The target is the eukaryotic large ribosomal subunit protein uL14.

Target sequence: MSKRGRGGTAGAKFRISLGLPVGAVINCADNTGAKNLYIIAVNGIKGRLNRLPAAGAGDMIVATVKKGKPELRKKVMPAVVIRQRKPYRRKDGMFLYFEDNAGVIVNNKGEMKGSAITGPVAKECADLWPRIASNASSIA

Starting minibinder sequence: SMRERFERKLSETVYTEGEEFDRNFREFKRMLEKYDDPFAKRIIILLEHWKEANEGTKQLLRPMLYRHLERFLLRNEQ

Structure prediction before any mutation:
Amino acid sequence: MSKRGRGGTAGAKFRISLGLPVGAVINCADNTGAKNLYIIAVNGIKGRLNRLPAAGAGDMIVATVKKGKPELRKKVMPAVVIRQRKPYRRKDGMFLYFEDNAGVIVNNKGEMKGSAITGPVAKECADLWPRIASNASSIA
Amino acid sequence: SMRERFERKLSETVYTEGEEFDRNFREFKRMLEKYDDPFAKRIIILLEHWKEANEGTKQLLRPMLYRHLERFLLRNEQ
Repeated sequence: MSKRGRGGTAGAKFRISLGLPVGAVINCADNTGAKNLYIIAVNGIKGRLNRLPAAGAGDMIVATVKKGKPELRKKVMPAVVIRQRKPYRRKDGMFLYFEDNAGVIVNNKGEMKGSAITGPVAKECADLWPRIASNASSIA
Repeated sequence: SMRERFERKLSETVYTEGEEFDRNFREFKRMLEKYDDPFAKRIIILLEHWKEANEGTKQLLRPMLYRHLERFLLRNEQ
């Protein structure tokens, strides 16, 4: 069962179901030339001691590009998940999911490498990442 | 202690470059492989990708690696 922080400040985030284990491949939704992102690490380890980390909308990950421009494919880069297919519940009780799993490449400060995002950005992501929110065409 | 030895070896690995990194990683991998542990396996995979990361990405990876090591240690020093 997810837990809520009481009177949370910056960083207090409603827990959502995590749909992206390490090893998952997601779409790259930015305009850097990367077509996909292979997840090799998730920032922050949450949950039970014996469970491998997984990512969801709004989480920073470290990924490599398996398809895309040659200059991007031999690099390990930070990225942020902007959409997840796995349904999750929001604080208001609404359940939702996106049509795909997607992320955008960022630097270690959360600034996007690209300048445009294809498709919607989950509110969970936009709330945590102002630079991504500013490049979003829609926030869902 | 186990904690001190593993933490020191991780630090030796992620703060060196080139052939020195390769030596340190080989040694650390041998230490980790003695345990059938999912966090140990993740540390190994992350370090296999280490040279593909620029310094900014390495700065992000270092705390992630220490967090994985903490989980490994909590599971195995008990």

Every structure and every effect on binding described here is a computer prediction, and none has been measured.

Q: Would the L74M variant be expected to bind the target less well than the starting design?

A: No, it is predicted to bind about as well. Leu74, in the binder's helix 4, rests against Leu49 in a target loop, and methionine does the same. Either hydrophobic side chain seems adequate there. We keep the starting design.

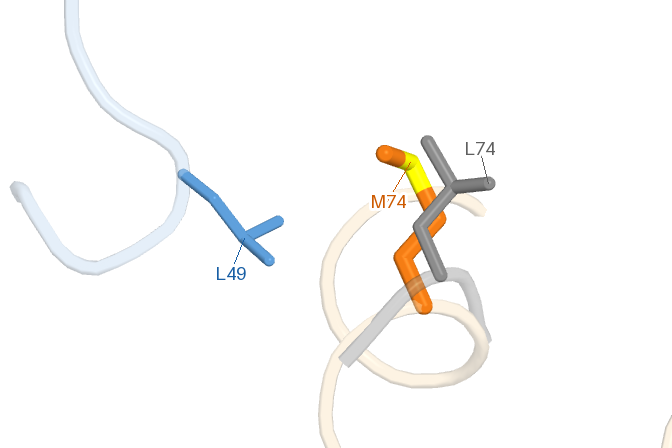
L74M beside target Leu49, with the old side chain in gray, the new one in orange and the target in blue. Only one of the repeated predictions is pictured each time, with dashes for its possible hydrogen bonds; the text counts only contacts that most of the models share.

Q: What is your verdict on L60F: tighter, looser or the same predicted binding?

A: Looser, by the prediction. Leu60 in helix 4 sits against target Met60, Pro78 and Asn108. Phenylalanine reaches target Asn43 and Val62 but leaves Pro78, and other contacts shift, with binder Thr57 also losing Pro78 and binder Leu46 losing target Ile40. The ring may be too bulky to fit without disturbing its neighbours. Leu60 stays.

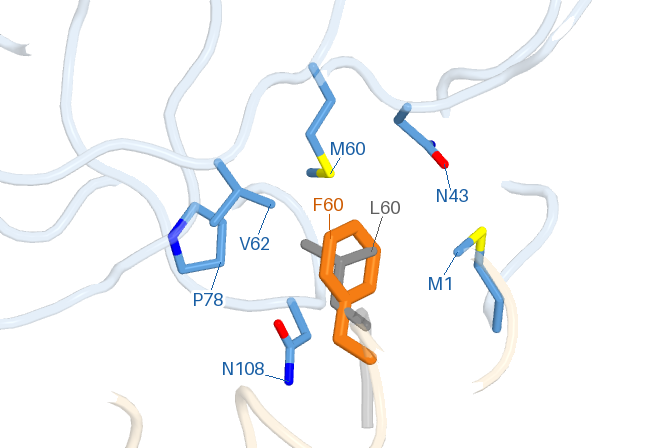
L60F among target residues including Asn43, Met60, Val62, Pro78 and Asn108.

Q: Could you tell me whether R71Y loses or gains predicted affinity relative to the best design so far?

A: It loses predicted affinity. Arg71 in helix 4 lies along target Ile45 and Leu49 and hydrogen-bonds to the backbone of target Gly47 and Arg48. Tyrosine retains only the Leu49 contact. A long, flexible hydrogen-bond donor probably suits this loop better than a rigid ring, and we keep the arginine.

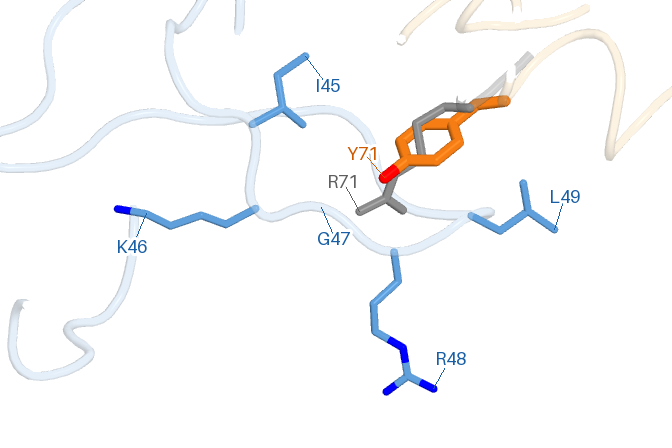
R71Y beside the target loop from Ile45 to Leu49.

Q: Does L46R enhance the modelled binding?

A: No, it greatly reduces modelled binding. Leu46 in helix 3 contacts Ile40 and Ala41 on a target strand. With arginine, the binder cannot be placed reliably on the target, so we have no new contacts to read. A plausible cause is the cost of burying a long, charged side chain against a nonpolar patch. The mutation is dropped.

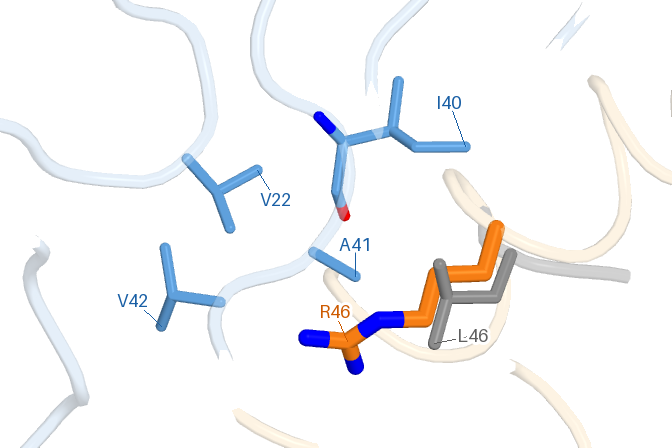
L46R with target Val22, Ile40, Ala41 and Val42.

Q: Would you expect A53W to bind less well than the best design so far?

A: Yes, it is predicted to bind far less well. Ala53, in the loop between binder helices 3 and 4, touches target Val76. This variant also yields no trustworthy bound arrangement. We can only infer that tryptophan needs much more room than this site offers, and alanine remains.

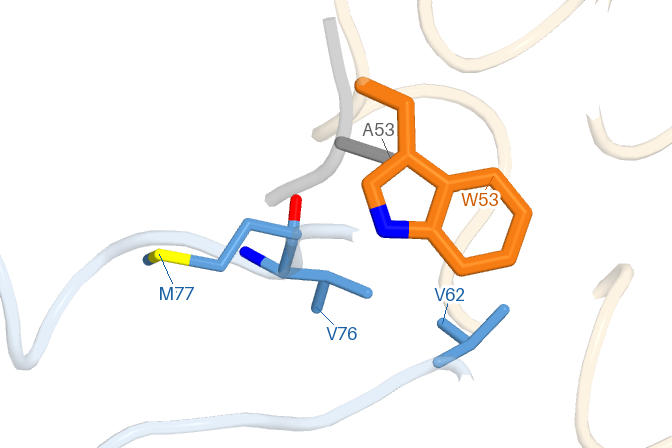
A53W with target Val62, Val76 and Met77.

Q: Tighter, looser or the same: what do you predict for M64I?

A: Much tighter, in the prediction. Met64 in helix 4 contacts target Val42, Asn43 and Val62, whereas isoleucine meets Ala41 and Asn43. Binder His68 also gains contact with target Pro53, while binder Arg71 loses its hydrogen bond to target Gly47. The compact, branched side chain may let the helix settle more snugly, though the contacts alone hardly explain so large a gain. We carry M64I forward.

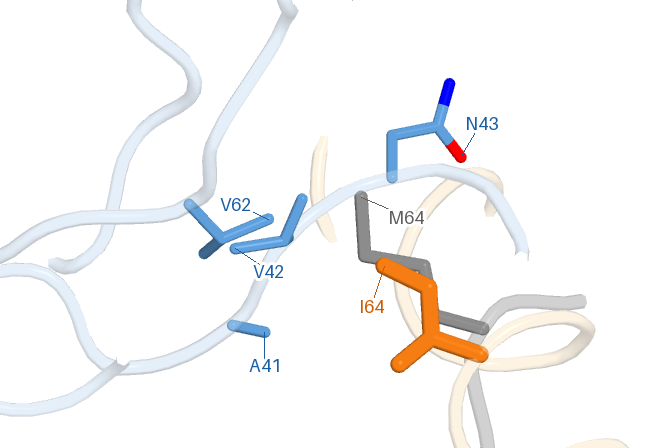
M64I with target Ala41, Val42, Asn43 and Val62.

Q: Who can tell me whether adding R75T loses or gains predicted affinity?

A: Neither gain nor loss is predicted. Arg75, near the end of helix 4, hydrogen-bonds to target Asn50, which threonine only grazes. The hydrogen bond from binder Gln59 to target Asn108 disappears too. These bonds apparently add little, perhaps because water can replace them. The mutation is not taken up.

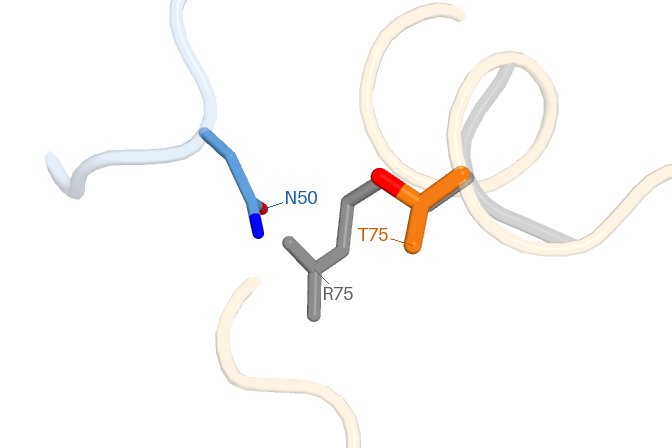
R75T beside target Asn50.

Q: Is F39W predicted to enhance binding?

A: No, it reduces predicted binding. Phe39 in helix 3 lies against target Asn50, Arg51 and Leu52. Tryptophan instead contacts target Ile45 and Pro53 and hydrogen-bonds to the backbone of Leu49, while binder Arg42, Thr57 and Gln59 lose contacts. The larger ring seems to need a different seat, at a cost to the rest of the interface. Phe39 stays.

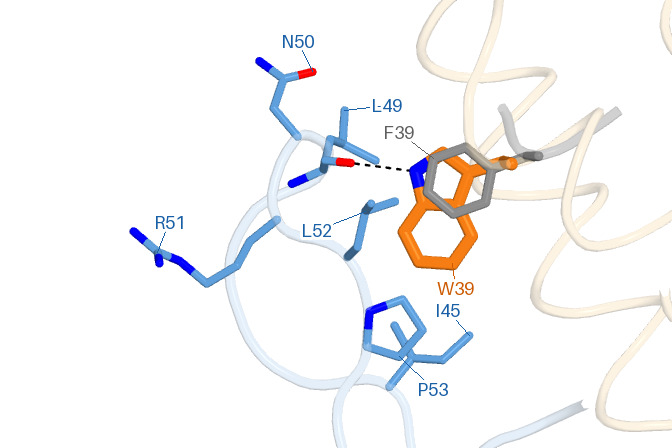
F39W with target Ile45 and the loop from Leu49 to Pro53.

Q: Would T57A be expected to bind less well than the best design so far?

A: No, it is predicted to bind better. Thr57, at the start of helix 4, touches target Val76 and Pro78, and alanine keeps these while adding Met77. Binder Asn54 now also touches Met77 and forms a backbone-to-backbone hydrogen bond with target Val76, although some helix 3 contacts are lost. The smaller side chain probably lets the binder's loop approach this strand more closely. T57A joins M64I.

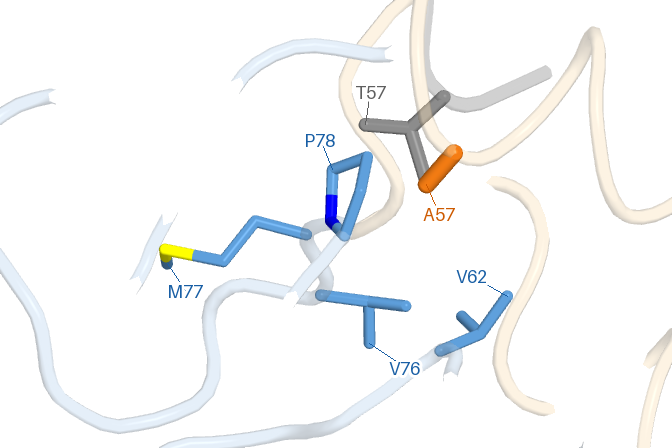
T57A with target Val62, Val76, Met77 and Pro78.

Q: What is your verdict on F39L together with A53T: tighter, looser or the same predicted binding?

A: Far looser, as computed. In the best design so far, Phe39 contacts target Leu49 and Asn50, but leucine finds no lasting partner. Binder Thr53 touches target Val76, just as alanine does. Losing the aromatic ring may hurt, and so may crowding at position 53, but this step cannot separate the effects. Neither mutation is kept.

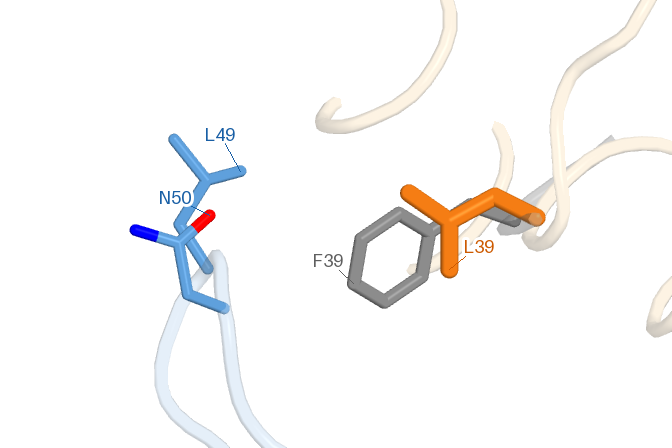
F39L with target Leu49 and Asn50.

Q: Could you say whether R42L combined with L46I loses or gains predicted affinity?

A: The pair gains predicted affinity. In helix 3, Arg42 hydrogen-bonds to the backbone of target Ile40, whereas leucine nestles against target Val22 and Pro53. Replacing Leu46 with isoleucine moves its contact from target Ile40 to Ala41. Binder Ile45 takes up Ile40, and binder Pro38 meets target Leu52. A more hydrophobic helix face likely suits this nonpolar surface, though neither mutation can be credited alone. Both are carried forward.

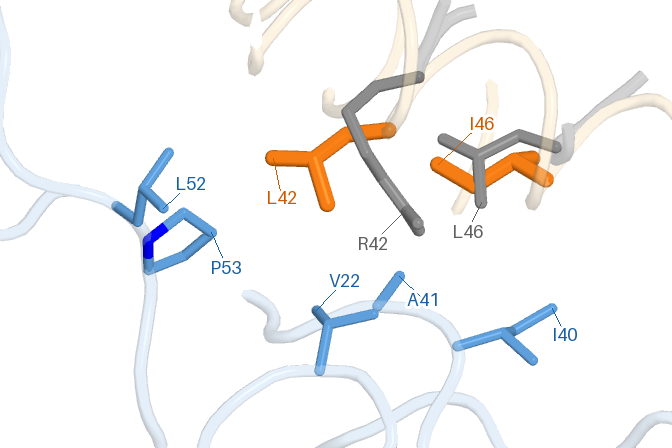
R42L and L46I with target Val22, Ile40, Ala41, Leu52 and Pro53.

Q: Does F39Y enhance the computed binding?

A: No, computed binding is essentially unaltered. Binder Phe39 now rests on target Asn50 and Leu52. Tyrosine contacts target Leu49 and Leu52 and hydrogen-bonds to the backbone of Leu49 and Arg51. Those bonds may only repay the cost of stripping water from the hydroxyl group. We stay with phenylalanine.

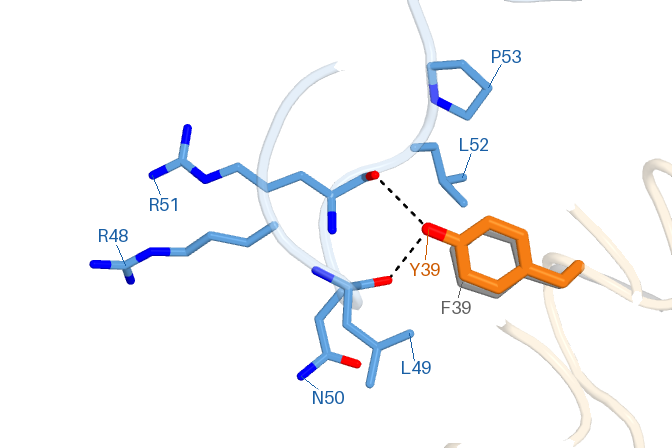
F39Y beside the target loop from Arg48 to Pro53.

Q: Would you expect F39Y plus L74M to bind less well than the best design so far?

A: No, about as well, according to the prediction. Tyrosine replaces the contacts of Phe39 as in the previous step, and Met74 touches target Leu49 just as leucine does. Binder His49 also gains contact with target Thr64, without evident benefit. Mutations that are neutral separately are here neutral together, and neither is adopted.

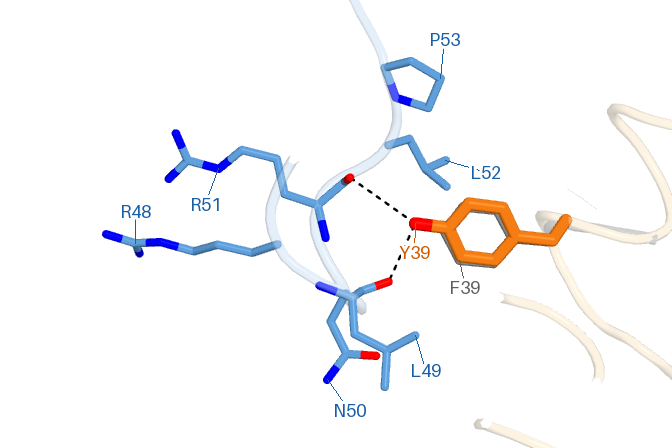
F39Y with target Arg48, Leu49, Asn50, Arg51, Leu52 and Pro53.

Q: Tighter, looser or the same: what do you predict for F21Y with I45L?

A: Tighter binding is predicted. Binder position 21, in helix 2, has no persistent contact with the target as either phenylalanine or tyrosine. Binder position 45, in helix 3, touches target Ile40 as either isoleucine or leucine. The contacts therefore do not explain the gain. Leucine generally favors a helix more than isoleucine does, which might contribute, but neither mutation is tested alone. We carry both forward.

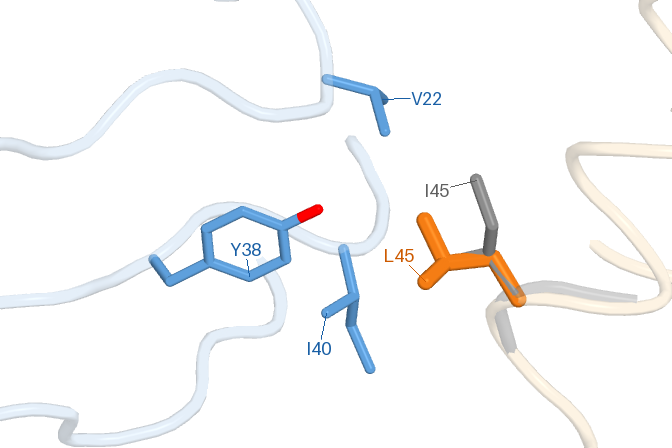
I45L with target Val22, Tyr38 and Ile40.

Q: Can anyone tell me whether E52D loses or gains predicted affinity?

A: Neither, as predicted affinity stays about level. Glu52, at the end of helix 3, makes a backbone-to-backbone hydrogen bond with target Val76, and aspartate preserves it. That bond does not involve the side chain, which may be why shortening it matters little. Binder Arg71 loses its hydrogen bond to target Arg48 at no apparent cost. Glu52 stays.

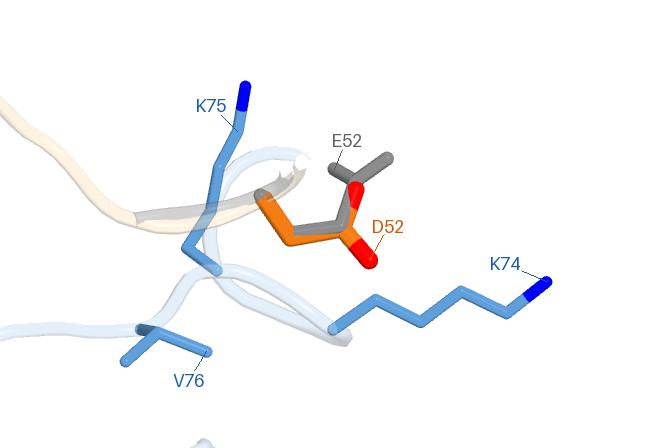
E52D with target Lys74, Lys75 and Val76.

Q: Is R67W expected to enhance binding?

A: No, predicted binding is about the same. Arg67 in helix 4 only brushes target Gly44 and Ile45, while tryptophan makes fuller contact with them. Binder Arg71 again loses its hydrogen bond to the backbone of target Arg48. The added contact may be too peripheral to matter, and the mutation is left out.

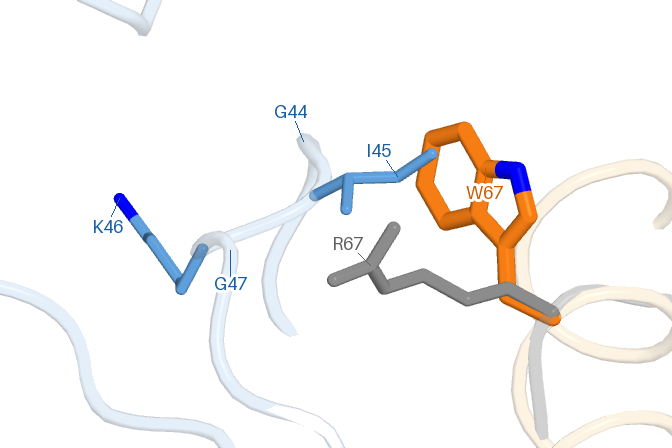
R67W beside the target loop from Gly44 to Gly47.

The best design overall carries F21Y, R42L, I45L, L46I, T57A and M64I. It is predicted to bind far better than the starting design, and its interface is modelled with confidence.

Final sequence: SMRERFERKLSETVYTEGEEYDRNFREFKRMLEKYDDPFAKLIILILEHWKEANEGAKQLLRPILYRHLERFLLRNEQ

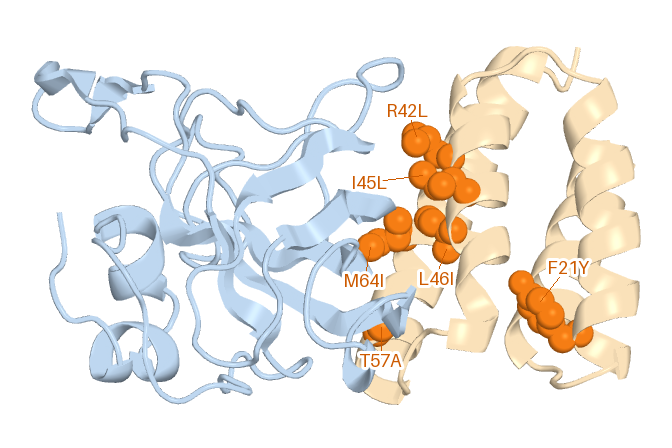
The whole final complex, with the target in pale blue, the binder in pale orange and the side chains that differ from the start as orange spheres.

So what does uL14 want from a binder? The predictions favor medium-sized aliphatic side chains across its strands and the neighbouring loops. From helix 3, Leu42, Leu45 and Ile46 cover target Val22, Pro53, Ile40 and Ala41. From helix 4, Leu60 and Leu61 cover the surface around target Val62, and Ile64, the source of the largest predicted gain, meets target Ala41 and Asn43. Beside the target strand from Val76 to Pro78, the predictions favor small residues, Ala53 and Ala57, with the backbones of binder Glu52 and Asn54 hydrogen-bonding to target Val76.

At the target loop from Gly47 to Leu52, they favor phenylalanine or tyrosine at binder position 39, and arginine at 71 to reach the loop's backbone. Binder positions 52, 67, 74 and 75 tolerate the replacements tried, and extra hydrogen bonds or contacts do not by themselves improve predicted binding. The choices to avoid, as modelled, are arginine at binder position 46, tryptophan at 39 or 53, phenylalanine at 60, tyrosine at 71, and the combination of leucine at 39 with threonine at 53.